# Fitting a minibinder to a Uma2 family endonuclease

The binder covers a stretch of target helix where lysine and arginine flank small hydrophobic side chains, along with a neighboring loop and strand. The target is a Uma2 family endonuclease from Planctomycetota, and the binder is a 76-residue helical miniprotein.

Target sequence: MLRQLKTIKAQSSAEVVGPEDHGRIMTLAEYRAARGAPGYKYELIDGALVVSPNPIPNHDYWIQYVRNAIAAYARRHLGKVAHISEAAEVEVVGRTAPTRPIPDLSVYDAFPYPPPPSWDDVVPVLVVEVISNRRAAKDTVRNRHLYWQVRGLREYGIINPENAPLAPTLIALRRKRGARTWDERVVPFGRSYRSGALPGLSINLKQKTKE

Starting binder: MIKLNGKEYDLSNIEEAEEFAEDMHEVVKEYYKTGKLKGFDSLSEAIFEIFEAFKAAGYTEDAIYDYLAYIVFGPQ

The two are predicted to dock like this:
């Protein structure tokens, strides 16, 4: 009876992970069964847990700027945007170990109803990441390779505010038919970018004037 | 060994790897200004070739991404 309670409790226990677990090797099952201490993002990259702090205000500002622009586009272009997420795992196939980055923003042109049981059942057409520090910059270089392996993903946007926090550069990576690497476009602050993945979406990151 | 604009670098030598990263970062800075990437067909191709060259020189992927992050982004 006491042994049975220990067995049930052990089997039902969810493991809690935190920043001290960064770099820990985990199976996909272990990763999905674990709960994360608050204040951090937890990703599984080539079987290793990657722990990063949640966005600082400037990072979050640019995430929300783009999210709001896409939400406004979605209201004007019915049926073009089915879902927007800041928490979506993206399955990367063809890796030797489980790999599920979580972009700062994921945009879906199709999203089933009822919602799928797993993020592995949907693929975004567009993802965006905002660089907040040197480690995030390194992650975006890695993610150029990872997102290239996600066949339904057509566009990867990188917002870099590091040299000019109020005037970031947008780097847009587009998948082109027959290409073996991303087609890159550098968009200076103040210039409009027209999305390939979401026809008619135009984004201009120009900072609002302050008093 | 990797070649950039007529100069060769032995990436297994840490001083030469750091020199390569600094020189290649200047190439990327010029590319962002002019749209011309000296020595490569595209930045995506350059990143791929640099990754493979560091890997052949015995670096871990984590170390390679440290070098590539410097090359692509900083300091500016």
């Amino acid at each position: 009876m006491l042994r049975q309670l220990k067995t049930i409790k052990a089997q039902s226990s969810a493991e809690v992970v935190g920043p001290e677990d960064h770099g820990r090797i985990m199976t996909l099952a272990e990763y999905r069964a674990a709960r994360g201490a608050p204040g951090y993002k937890y990703e599984l990259i080539d079987g290793a847990l990657v722990v990063s702090p949640n966005p600082i205000p400037n990072h979050d500002y640019w995430i929300q700027y783009v999210r709001n622009a896409i939400a406004a586009y979605a209201r004007r272009h019915l049926g073009k945007v089915a879902h927007i997420s800041e928490a979506a795992e993206v399955e990367v196939v063809g890796r030797t170990a489980p790999t599920r980055p979580i972009p700062d923003l994921s945009v879906y042109d199709a999203f089933p109803y009822p919602p799928p049981p797993s993020w592995d059942d949907v693929v975004p057409v567009l993802v965006v990441e905002v660089i907040s520090n040197r480690r995030a910059a390194k992650d975006t270089v890695r993610n150029r390779h990872l997102y290239w392996q996600v066949r339904g993903l057509r566009e990867y946007g990188i917002i870099n505010p590091e040299n000019a926090p109020l005037a970031p550069t947008l780097i847009a990576l587009r998948r082109k038919r027959g290409a073996r690497t991303w087609d890159e476009r550098v968009v200076p602050f103040g210039r409009s970018y027209r999305s390939g993945a979401l026809p008619g979406l135009s984004i201009n990151l120009k900072q609002k004037t302050k008093e | 060994m990797i070649k950039l604009n007529g100069k060769e670098y032995d990436l297994s030598n840490i001083e030469e790897a750091e020199e390569f990263a600094e020189d290649m970062h200047e190439v990327v800075k010029e590319y962002y200004k002019t749209g011309k990437l000296k020595g490569f067909d595209s930045l995506s191709e350059a990143i791929f070739e640099i990754f493979e060259a560091f890997k052949a020189a015995g670096y871990t992927e984590d170390a390679i991404y440290d070098y590539l992050a410097y090359i692509v982004f900083g300091p500016q």

Every structure and binding outcome here is a computed prediction, with no measurement behind it. Each round changes the baseline, meaning the best design so far.

1. Does E19K improve predicted recognition of the target? No, recognition is about the same. This position in the binder's first helix makes no steady target contact as either glutamate or lysine, which may be why reversing its charge matters little. The baseline stays.

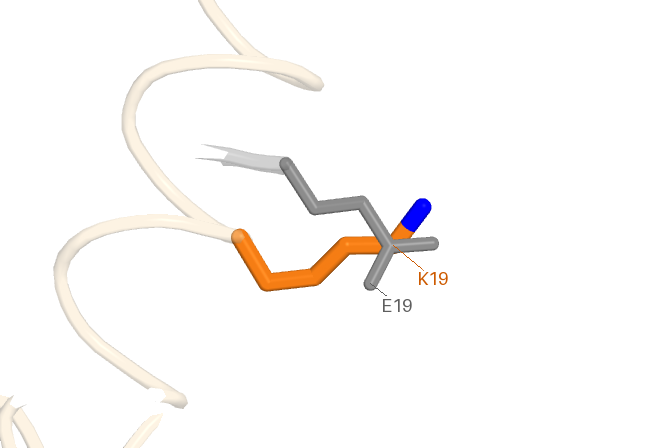
E19K, with no target residue near enough to draw; close-ups show old side chains in gray, new ones in orange and target residues in blue. These views use one predicted model apiece and draw its polar contacts as dashes; the description keeps to bonds found in a majority of the models.

2. For predicted binding, is E45K+Y65K an upgrade or a downgrade? A large downgrade. In the baseline, binder E45 forms a salt bridge with target R180, while binder Y65 lies against target K138, V141 and R142. The variant cannot be placed reliably, perhaps because both lysines would face positive charges.

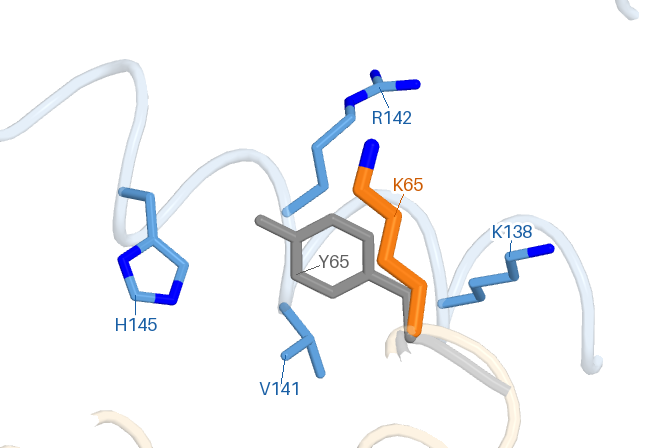
Y65K, overlaid on the earlier pose, with target K138, V141, R142 and H145.

3. Is L43N+L68M expected to reinforce the interaction? No, to undermine it badly. Binder L43 rests against target E184, and binder L68 against target V141. With a polar asparagine and a flexible methionine replacing them, no convincing arrangement emerges. Either change could be responsible.

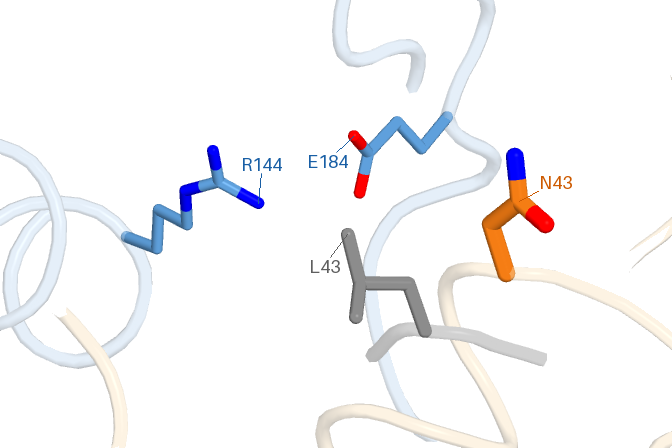
L43N with target R144 and E184.

4. Does E18K+S44A give the target a stronger predicted partner? Yes, and it becomes the baseline. Binder position 18 has no steady contact before or after. In helix 2, A44 trades serine's hydrogen bond to the target's W182 backbone for packing against W182 and a backbone hydrogen bond to target E184. Binder F48 also gains contact with target H145 and W148, and binder G74 with target R134. This round alone cannot divide the credit.

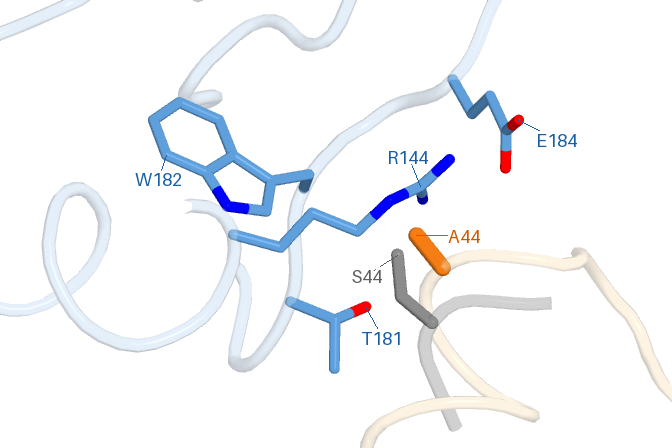
S44A with target R144, T181, W182 and E184.

5. Does A44S+D62N improve modelled recognition? No, recognition worsens. Binder S44 hydrogen-bonds to target W182 and E184, but in helix 3, neutral N62 offers target K138 only a hydrogen bond where aspartate makes a salt bridge. Binder F48 also leaves target H145 and W148 for R180. The lost charge pairing is a plausible cost.

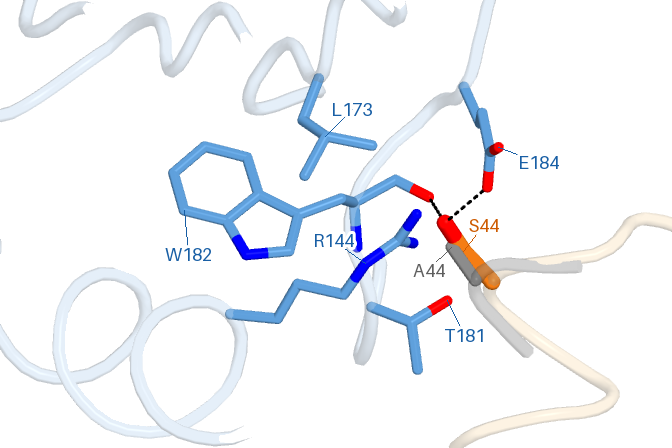
A44S with target R144, T181, W182 and E184.

6. Is Y31Q+E45Y a predicted upgrade or downgrade? A steep downgrade. Binder Y31, in helix 1, leans on target V186, while binder E45 only grazes target T181. The variant has no dependable pose, so the trouble could be the ring removed at 31, the ring replacing a charge at 45, or both.

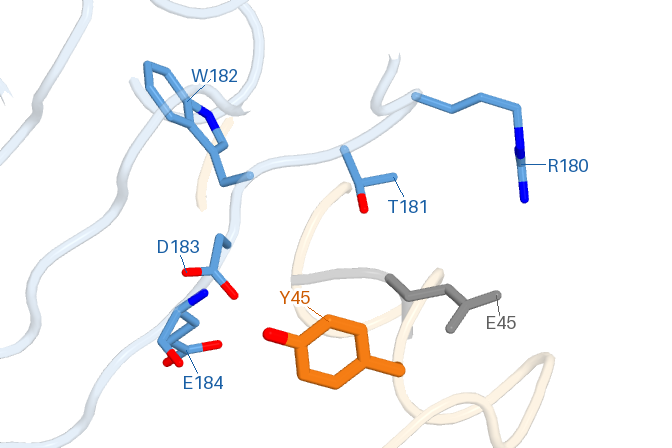
E45Y, overlaid on the earlier pose, with target R180 through E184.

7. Is E61A+D66N likely to reinforce the modelled interaction? No, it likely undermines it severely. Binder E61 pairs with target R95, despite sitting near the target's negative D46, and binder D66 pairs with target K138. Neutralizing both leaves the binder's placement uncertain, suggesting that at least one of these acids helps anchor it.

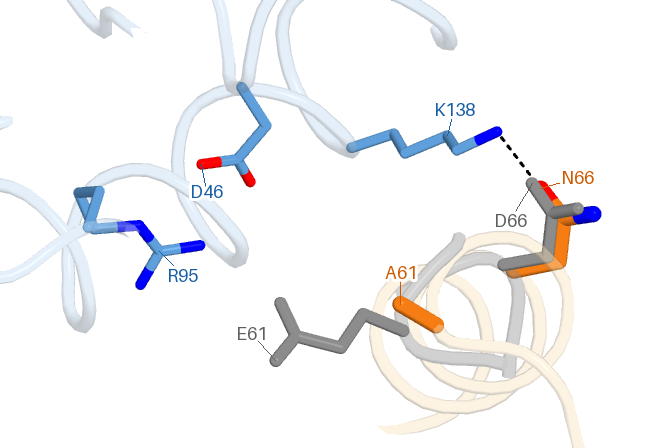
E61A+D66N with target D46, R95 and K138.

8. Does A44S alone make a stronger predicted partner? No, a roughly equivalent one, so the baseline keeps alanine. Serine regains its bond to the target's W182 backbone, while binder F48 loses target W148. With the two residues so evenly matched, E18K probably explains round 4, though it makes no steady contact, and D62N probably explains round 5.

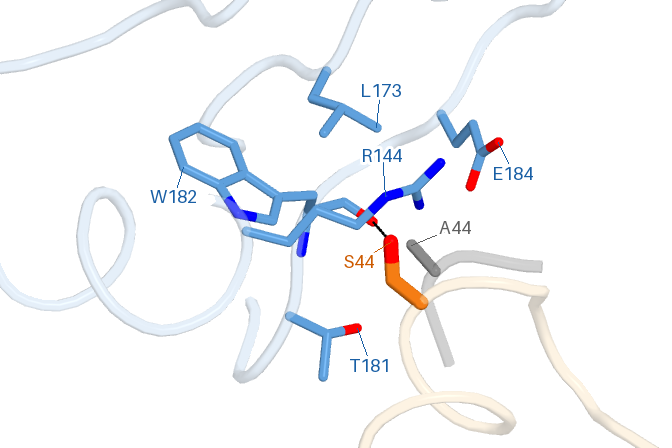
A44S with target R144, L173, W182 and E184.

9. Does A44S+T60V confer better predicted recognition? Yes, and both changes carry forward. Binder S44 hydrogen-bonds to target W182 and E184, binder F48 gains packing against target R144, and binder Y65 gains a hydrogen bond to target H145. Comparison with round 8 points to T60V. That loop position has no steady target contact as threonine or valine, so its effect is presumably indirect.

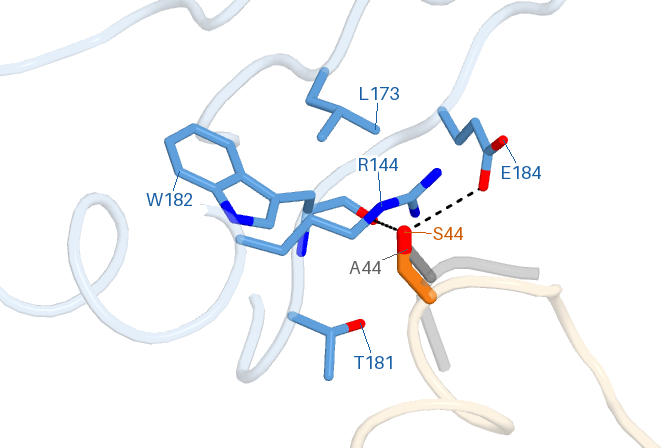
A44S with target R144, T181, W182 and E184.

10. For computed binding, is D62L an upgrade or a downgrade? A major downgrade. Binder D62 holds target K138 through a salt bridge and a backbone hydrogen bond, and leucine keeps neither. Binder Y32 also loses target V186, and binder F48 loses target R144 and H145. Together with D62N, this argues for a negative charge here.

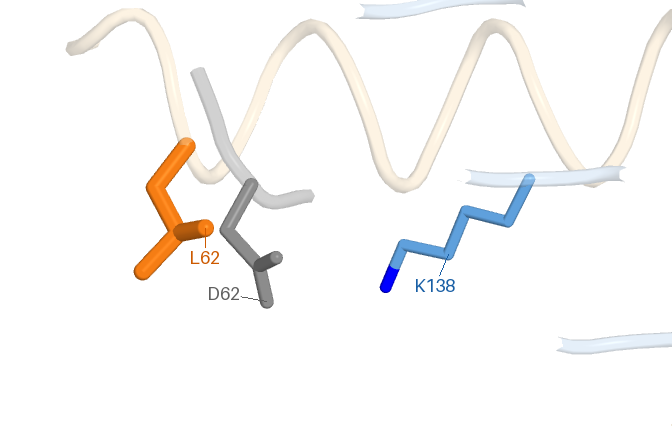
D62L with target K138.

11. Is L68V+F73H expected to reinforce the interaction? No, to weaken it greatly. Binder V68 still meets target V141, and binder H73 keeps phenylalanine's contacts with target I131 and A137 while adding hydrogen bonds to target T140 and N160. However, binder F48 loses target R144, H145 and W148. The new bonds may not repay that loss, or the cost of putting a polar ring on a hydrophobic patch.

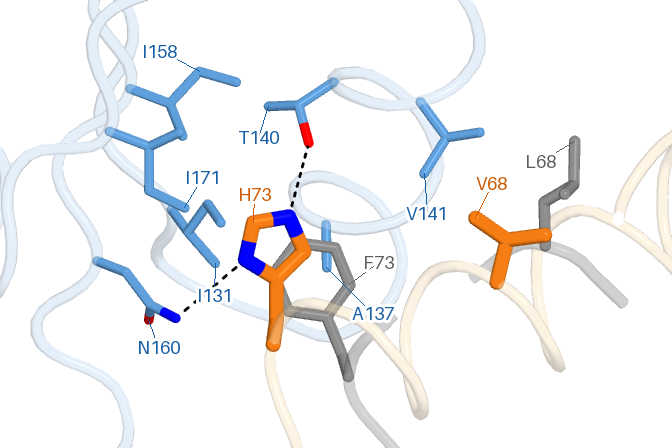
L68V+F73H with target I131, A137, T140, V141 and N160.

12. Does L43G+E61K offer a stronger predicted partner than the baseline? No, a far weaker one, with no trustworthy pose. Glycine removes the side chain resting on target E184. Lysine might suit target D46, but it puts a positive charge where binder E61 pairs with target R95. Either loss could matter.

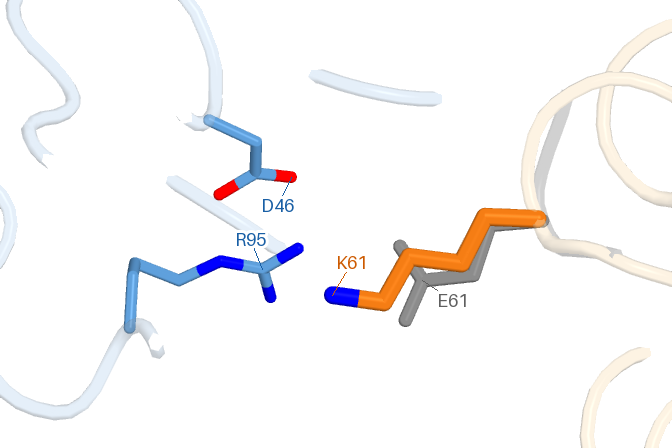
E61K, overlaid on the earlier pose, with target D46 and R95.

13. Does L43M+F51L improve computed recognition? No, recognition worsens sharply. Binder M43 still contacts target E184, but binder L51 only brushes target H145, where phenylalanine packs. Binder F48 also loses target R144 and H145, and binder S44 its bond to E184. Both replacements are hydrophobic, so shape appears to matter along helix 2.

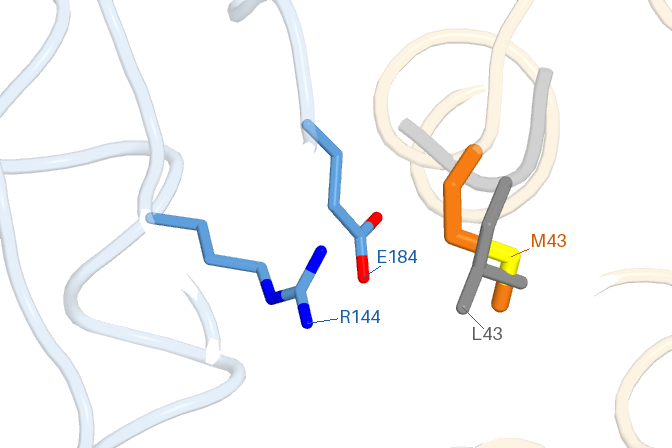
L43M with target R144 and E184.

14. Is I47G+P75S an upgrade or a downgrade for predicted binding? A large downgrade. Binder I47's packing against target R144 disappears, as does binder P75's backbone hydrogen bond to target R134. Binder F48 shifts from the target helix to R180. Glycine may loosen helix 2 and serine may free the tail, but their effects cannot be separated.

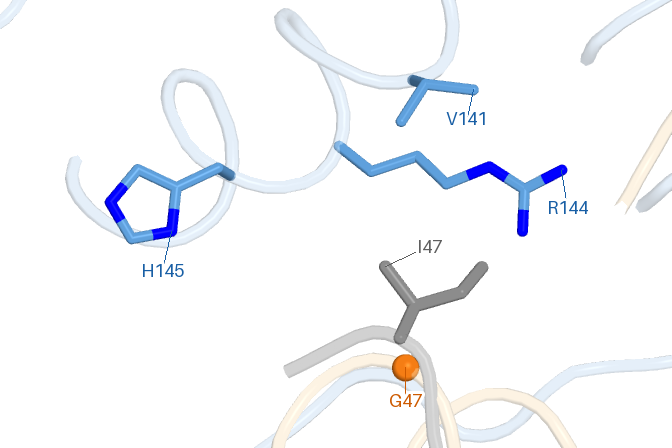
I47G with target V141, R144 and H145.

15. Is S44G+P75R likely to reinforce the modelled interaction? No, it likely undermines it. Binder G44 only skims target T181, W182 and E184, without serine's hydrogen bonds, and binder R75 loses proline's backbone bond to target R134. Binder F48 again moves to target R180. Weaker anchoring at either changed site could account for the result.

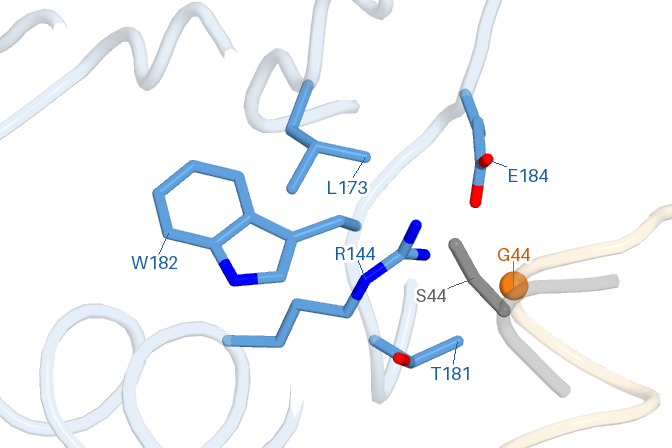
S44G with target T181, W182 and E184.

16. Does E52D give the target a stronger predicted partner? Yes, and it becomes the baseline. The change shortens an acidic side chain in helix 2 that has no steady target contact in either form. Binder D66 stops packing against target K138 but keeps its salt bridge. The contacts do not explain the gain.

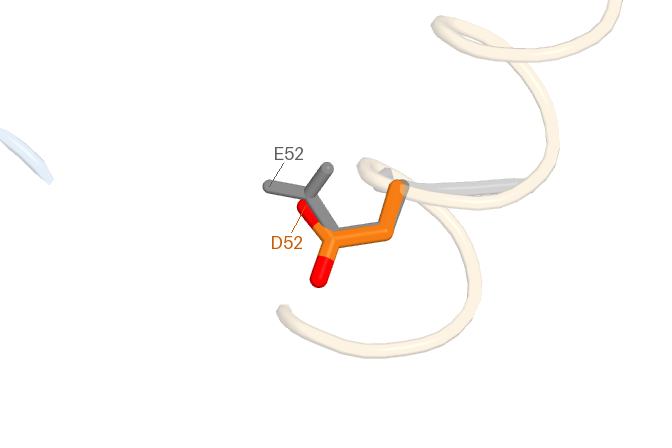
E52D, with no target residue near enough to draw.

17. Does Y32K+F48Y improve predicted recognition? No, it becomes much worse. Binder K32 hardly reaches target V186, which tyrosine packs against. Binder Y48 keeps target H145 and T181 but loses R144 and W148, and binder E61 loses its salt bridge to target R95. The missing ring at 32, the added hydroxyl at 48, or both may spoil the fit.

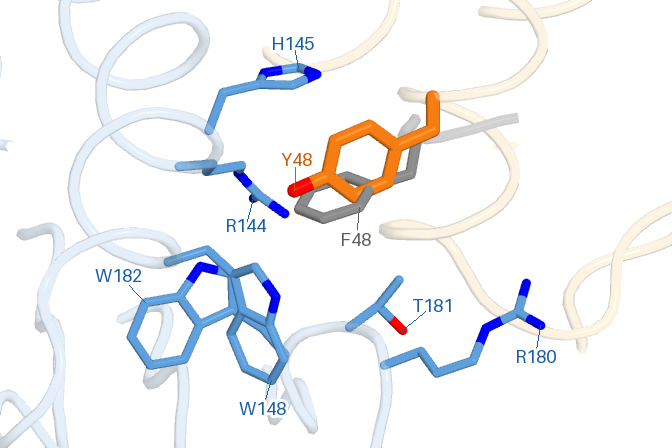
F48Y with target R144, H145, W148 and T181.

The best design comes from round 16 and carries E18K+E52D+T60V, with position 44 back to serine. It is predicted to bind far better than the start, with a confidently modelled interface, although none of the changed residues steadily touches the target.

Final binder: MIKLNGKEYDLSNIEEAKEFAEDMHEVVKEYYKTGKLKGFDSLSEAIFEIFDAFKAAGYVEDAIYDYLAYIVFGPQ

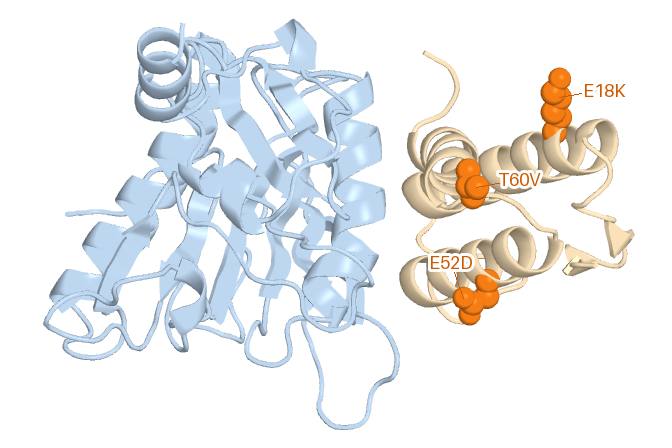
The final complex, with the target pale blue, the binder pale orange and the E18K+E52D+T60V side chains as orange spheres.

What does this target want? The predictions favor acids facing its positive charges: binder D62 and D66 at target K138, and binder E61 at target R95. The evidence is clearest for D62, since the others change only in pairs.

They also favor aromatic and hydrophobic packing. Binder I47, F48, F51, Y65 and L68 cover the target helix, binder F73 covers target I131 and A137, and binder Y32 and L43 meet the target strand. Binder position 44 accepts serine or alanine beside target W182.

The changes to avoid, on these predictions, are those that strip the acids, aim lysine at basic patches, put glycine at helix 2 contacts or draw binder F48 off the target helix. The modelled gains come from keeping the interface side chains and adjusting positions outside it.